Mutating an antibody Fv against a GIY-YIG nuclease family protein

The target is a GIY-YIG nuclease family protein from a Myxococcaceae bacterium.

Target sequence: MDTPTPPRDEPADLTLPDTLDPRHAALLREHGFEDAGTIAKVLSTDSYDLMRLIYAIVNPEGTAIVYLGGTEAGRDLRGRLRNHLRDRAKIHHVERESFVYVHIMLTEYVVIHHFHEDTGALPVCNKRKAGFY

Starting Fv, with heavy (H:) and light (L:) chains each numbered sequentially: VH: DVQLQESGPSLVKPSQTLSLTCSVTGDSITFNFWSWIRKFPGNRLEYMGYVLNSGFTYYNPSLKSRISITRDTSKNQYYLDLNSVTTEDTATYYCANIALIYWGQGTLVTVSA VL: DIVLTQSPATLSVTPGNSVSLSCRASQSLKGNLHWYQQKSHESPRLLIKYASERLSGIPSRFRGRGRGTRFRLSINSVETEDFGMYFCQQFYERPLTFGGGTKLEIK

Predicted complex (target, then binder):
């Protein structure tokens, strides 16, 4: 074992749109979300398949979290995103250019609850307040 | 396609640190998270842990104080360090994406005096 | 930790016959159970995701079923390339765990 220790990156801060509501940005940073790119990029890969995760969708303008959800029901993130894109009630909020952030193993109930506590409302594309499950 | 290749020593002495490198190539490399898995003699698989793009890690509690998983994103390389090894750490070591869809070929590491 | 118990440990079969492999979880996974095949000198290969969904390119003779704590993998009309190890795996909770495996071997 005589090879030099390779250099290692420092942990990177989460990069978010500058236009994002500061309360929404804080929620993503405080819960440790990762940038998954746009919906279009997630649909082009199997990188998030088989994962129990929570995701946040930010509108194409990068101004607000418009949906918080999870993949617990046995569907991959890609399948969930395809359903969102087909939902005509979400036009202008959820499009292929919308941004996706993911968190492994945090429950969506906690994040939706904190969003409501911080902002006084649910994300615009969430139809009901999360309760205790 | 994503391709993974493990590299490192095949023989490590007890009490030393086992250090392995996973080199990742392919078009989708920046949208994956990486993990290490090992297979013991007798075919038991153990998930060791993962590193996220942010640098956050998760380690199996069975390995907690002995394991470090790190990354060098400029080289698309991911590293496993396992400290204070014993003969019980003899195994085939795999790197894989966190979803366990893409796997490296595996590298056998023998811990022996 | 979620314990996955696979049975039998070894299953001997004559090619052409059908087999069924069992995986039992120590707590409900709902449908979050995945099946892998590992042939000698190869890396594990994902066969079935979410208990029953075959990946592209997996022959239809492989069928998965189950939900909750009891899961099965069936192989109808076993072919010679099917021999090897089969593992169930969960990532419903951390740590990610595997079953102990079932070795499918020629009778």

Every structure and binding outcome here is a computational prediction, not a measurement.

Q: In CDR-H3, H:Y102 lies against target D46 and hydrogen-bonds to it. What is the predicted outcome of H:Y102→F?

A: Greatly impaired binding compared with the starting design, our reference. The mutant has no reliable pose. Phenylalanine lacks only the hydroxyl, which suggests that D46 needs a polar partner.

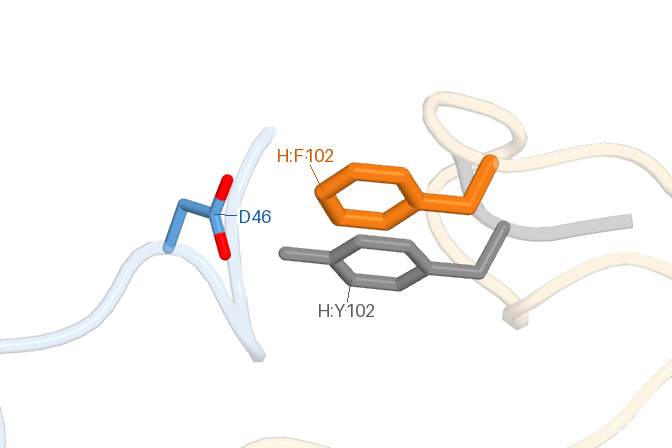
H:Y102→F near target D46, with the old side chain gray, the new one orange and target residues blue. Only one of the repeated predictions is pictured each time, with dashes for its possible hydrogen bonds; some don't hold up in repeat predictions, and the text doesn't count them.

Q: L:F91, in CDR-L3, rests on target M105. Does the L:F91→E mutant outperform the reference?

A: No, it is predicted to underperform badly, and cannot be placed with confidence. A carboxylate is probably costly to bury beside a greasy methionine.

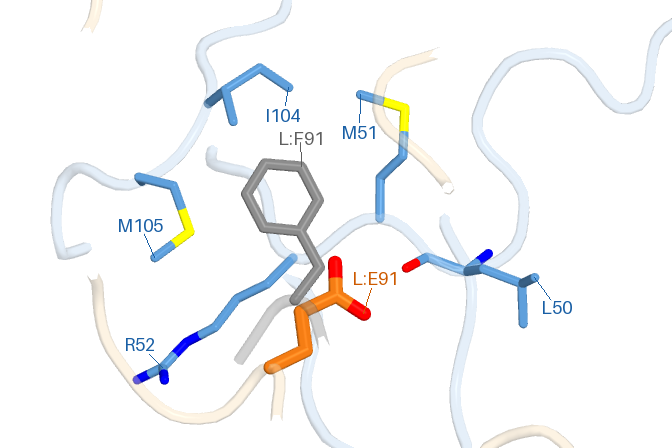
L:F91→E with target L50, M51, R52, I104 and M105.

Q: L:R94, in the same loop, also leans on target M105. How would binding shift with L:R94→G?

A: It would probably not shift. Glycine makes no lasting contact and H:F33 loses target I104, while H:N53 gains a hydrogen bond to target E34 and H:I101 reaches target D49. The arginine seems dispensable.

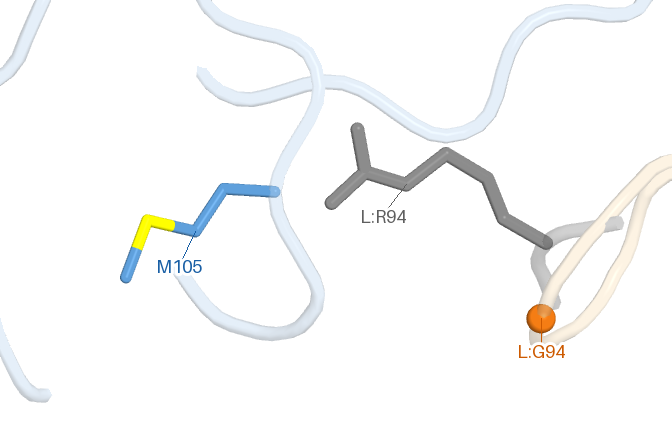
L:R94→G beside target M105.

Q: In CDR-L2, L:Y50 covers target L50, G74, R75 and D76, hydrogen-bonding to D76 and the L50 backbone. Does L:Y50→V compromise binding?

A: Yes, predicted binding is severely compromised, and no dependable pose emerges. Valine is likely too short to span this patch, and its side chain can make neither bond.

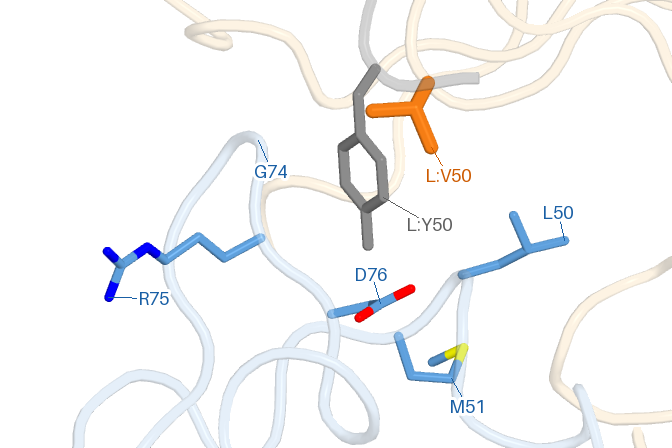
L:Y50→V with target L50, M51, G74, R75 and D76.

Q: If we swap in H:Y102→R, replacing the tyrosine bonded to target D46, does the binder hold on any differently?

A: Not really; the predicted hold is the same as before. Arginine forms a salt bridge with D46. Since phenylalanine fares so poorly, a hydrogen-bond donor appears to matter more than a ring. The reference keeps its tyrosine.

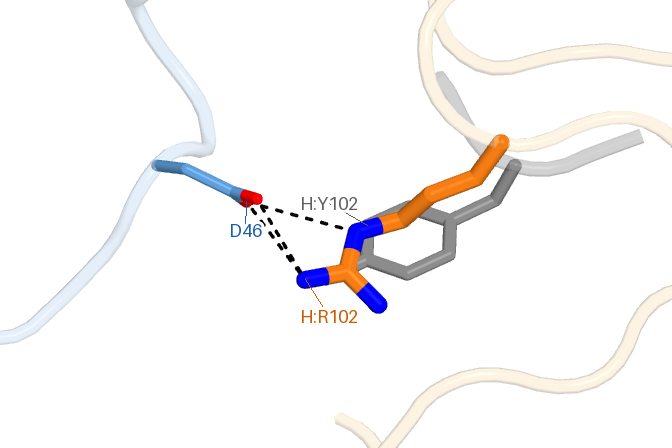
H:Y102→R beside target D46.

Q: The framework residue L:K49 forms salt bridges with target D49 and D76 and touches target L50. Would L:K49→M leave the binder binding any differently?

A: Yes, it is expected to bind much more weakly, with no trustworthy pose. Methionine is similarly long but neutral, so these two aspartates probably favor a positive charge nearby.

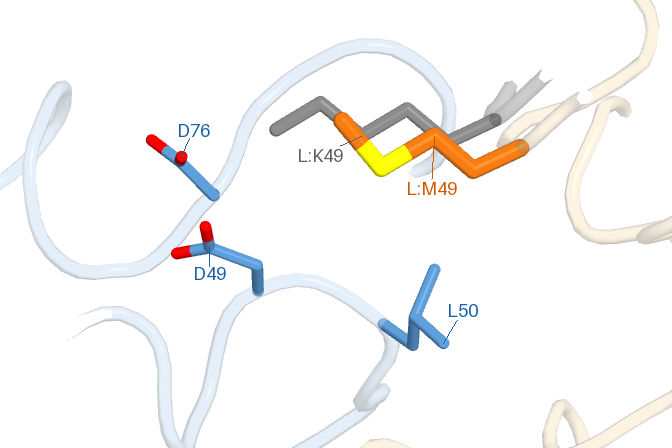
L:K49→M with target D49, L50 and D76.

Q: What outcome is computed for L:F91→P, which removes the ring resting on target M105?

A: Improved binding, and this mutant becomes the reference. Proline only grazes target L50, R52 and M105, but L:L96 now settles against M105. A compact, rigid residue may give the loop a better fit.

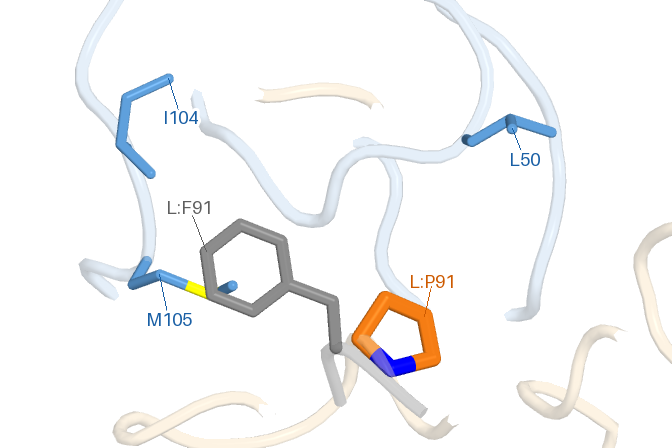
L:F91→P with target L50, I104 and M105.

Q: L:R94 still lies on target M105. Does the L:R94→Y mutant outperform the new reference?

A: No, they are predicted to perform alike, so arginine stays. Tyrosine contacts target I104 and M105, and H:Y58 also reaches M105, but L:L96 loses M105 and H:I101 loses target D46. As with glycine, the gains and losses seem to cancel.

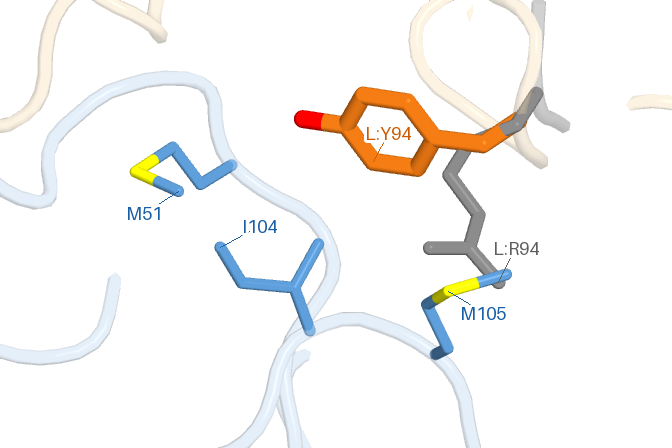
L:R94→Y with target M51, I104 and M105.

Q: On the heavy chain, H:Y50 of CDR-H2 sits against target I104. How would binding shift with H:Y50→F?

A: It would likely weaken. The ring still meets I104, yet H:F31 and H:N32 lose contacts with target S47, and L:Y50 loses its bond to the target L50 backbone. The hydroxyl may help position the binder's loops, though the local contacts do not explain these losses.

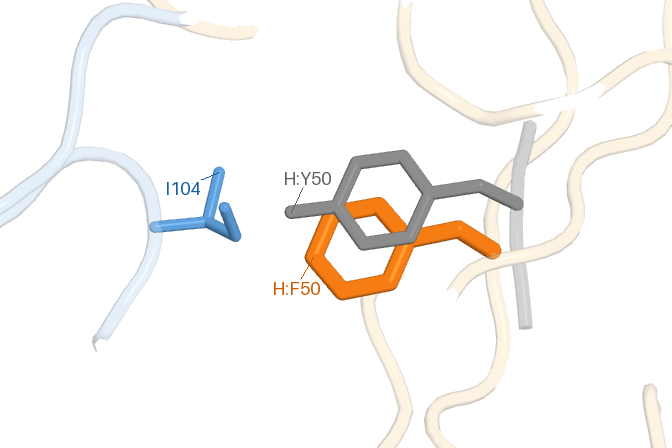
H:Y50→F beside target I104.

Q: H:I101, in CDR-H3, touches target D46 and L50. Does H:I101→R compromise binding?

A: It doesn't; it strengthens predicted binding, and the mutation joins the reference. Arginine keeps the L50 contact but not the one with D46, and H:A99 now meets L50 too. No salt bridge appears, so the gain may come from better packing around L50 or a general attraction to this acidic region.

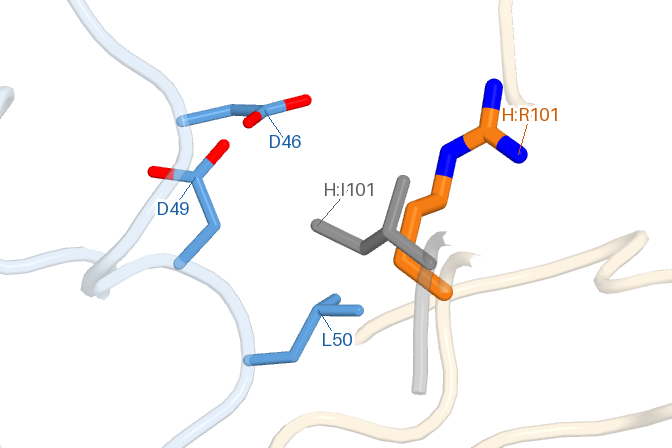
H:I101→R with target D46, D49 and L50.

Q: If we swap in L:Y50→D, giving up the tyrosine that bridges target L50 and G74–D76, does the binder hold on any differently?

A: Yes, it is predicted to lose some hold. Aspartate touches target A73 and bonds to the G74 backbone, while L:N32 bonds to the A73 backbone. The pose shifts, costing the heavy chain contacts with target R8, D9 and A12. Lost reach is a likely cause, perhaps along with repulsion from D76.

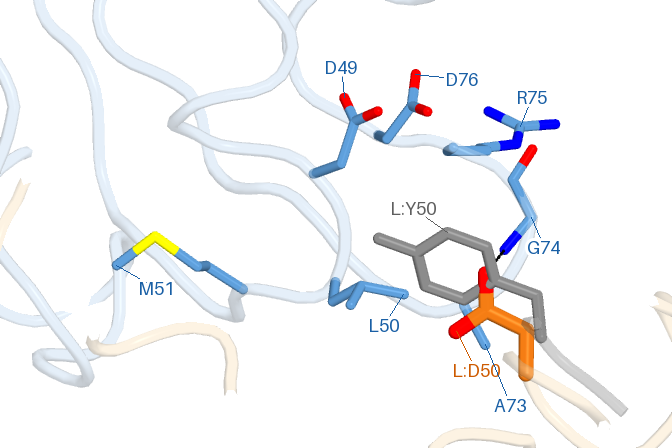
L:Y50→D with target D49, L50, A73, G74 and D76.

Q: Would L:Y50→F, keeping the ring that lies over target L50 and G74–D76, leave the binder binding any differently?

A: Yes, more weakly in the model. Phenylalanine contacts target L50 and A73, but both hydrogen bonds are gone. The ring alone is apparently not enough.

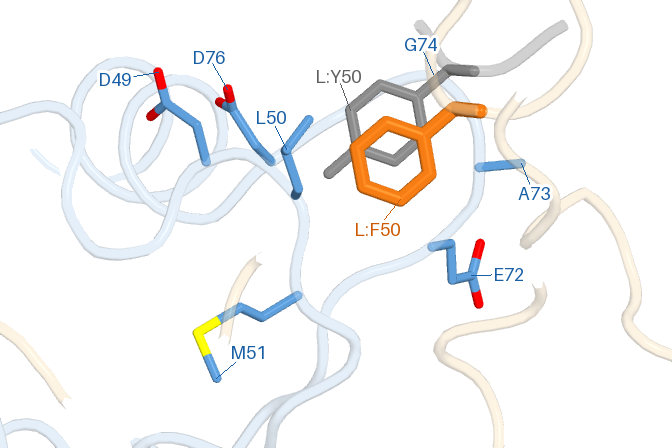
L:Y50→F with target D49, L50, A73, G74 and D76.

Q: L:E93, in CDR-L3, only brushes target M105. What is the predicted outcome of L:E93→R?

A: Impaired binding. Arginine finds no stable partner, and although L:N32 gains contact with target A73, L:K30 loses its salt bridge to target E72. The charge reversal may disturb neighboring residues, but the contacts give no clear explanation.

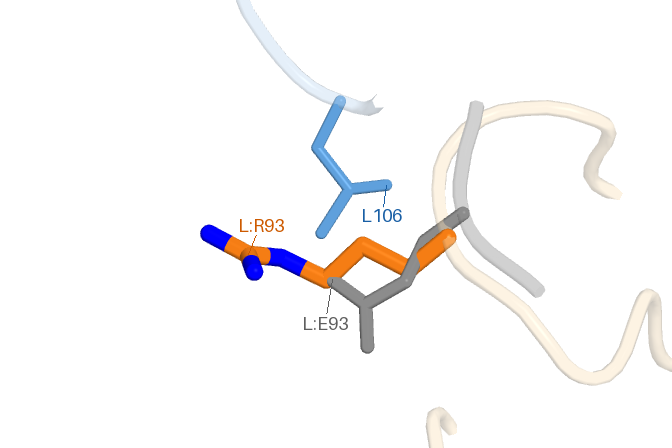
L:E93→R near target L106.

Q: L:Y50→N puts a small amide in place of the tyrosine bonded to target L50 and D76. Does this mutant outperform the reference?

A: No, it is expected to underperform. Asparagine touches only target G74. Taken with valine, aspartate and phenylalanine, this suggests that the site needs both tyrosine's long ring and its hydroxyl.

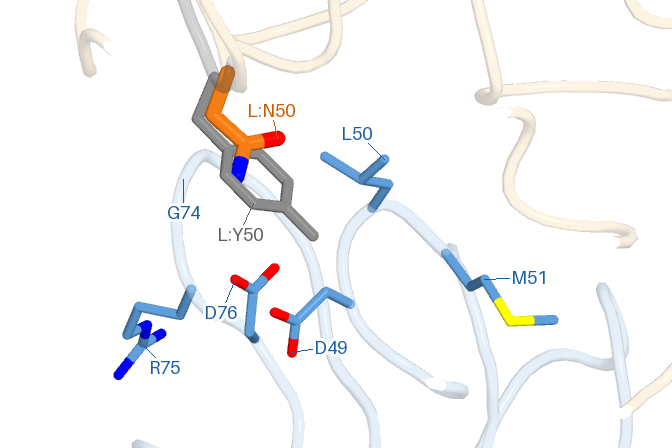
L:Y50→N with target D49, L50, G74, R75 and D76.

Q: L:P91 makes only glancing contact with target L50, R52 and M105. How would binding shift with L:P91→Y?

A: It would likely weaken a great deal. Despite its size, tyrosine merely skims target L50, R52 and I104. H:R101 loses L50, H:S54 loses its backbone bond to target A12, and the L:K30 salt bridge to target E72 breaks. Since proline also beats phenylalanine, bulk here may hinder the binder from seating.

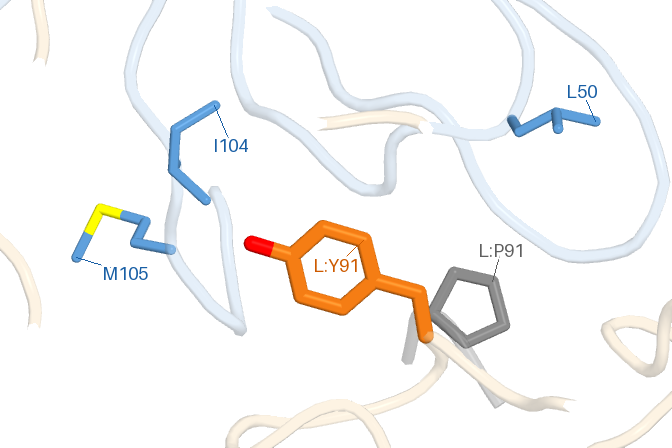
L:P91→Y with target L50, I104 and M105.

Q: In CDR-L1, L:N32 hydrogen-bonds to the backbone of target E72. Does L:N32→Y compromise binding?

A: No, it strengthens binding in the prediction, and the mutation is kept. Tyrosine lies against target R52, E72 and A73, and hydrogen-bonds to the backbone from T71 to A73 and to the T71 side chain. H:F33 also gains target M51, H:N53 bonds to the target D35 backbone, and L:Y50 trades target R75 for A73. The fuller grip on this loop seems to outweigh losing the L:K30 salt bridge to E72.

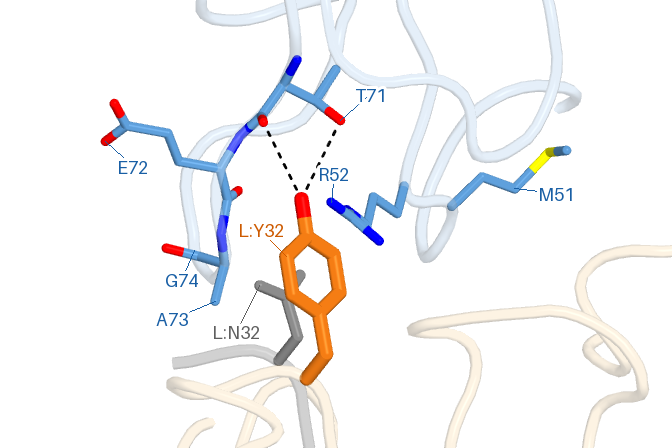
L:N32→Y with target M51, R52, T71, E72, A73 and G74.

The best design carries L:F91→P, H:I101→R and L:N32→Y. It is predicted to bind far better than the starting Fv, with a confidently modelled interface.

Final sequence: VH: DVQLQESGPSLVKPSQTLSLTCSVTGDSITFNFWSWIRKFPGNRLEYMGYVLNSGFTYYNPSLKSRISITRDTSKNQYYLDLNSVTTEDTATYYCANIALRYWGQGTLVTVSA VL: DIVLTQSPATLSVTPGNSVSLSCRASQSLKGYLHWYQQKSHESPRLLIKYASERLSGIPSRFRGRGRGTRFRLSINSVETEDFGMYFCQQPYERPLTFGGGTKLEIK

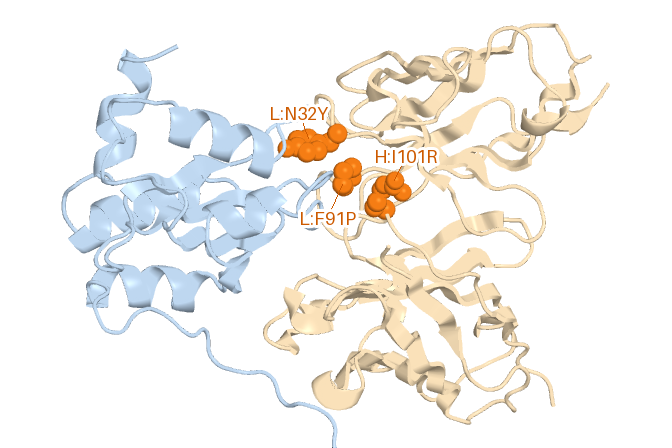
The final complex, with the target pale blue, the binder pale orange and the mutated side chains as orange spheres.

So what does this target want? The predictions favor enclosing its hydrophobic L50 and M51, here with H:I98, H:A99, H:R101, L:H34 and L:L46, and supplying polar partners around them. Target D46 suits tyrosine or arginine at H:102. The target's T71–D76 loop suits tyrosines at L:32 and L:50, which combine broad packing with hydrogen bonds. Lysine is preferred to methionine at L:49, although the final model retains only its contact with target L50. Near target M105, compact proline does best at L:91, while L:94 is permissive.

The heavy chain also holds the target through H:F33 on the Y48, V102 and I104 patch, H:S54 at E34 and A12, and framework contacts with R8 and D9, though no mutant tests these positions.

The predictions argue against removing the hydroxyl from H:Y102, H:Y50 or L:Y50, shrinking L:Y50, neutralizing L:K49, placing an acid or a bulky ring at L:91, and putting arginine at L:93.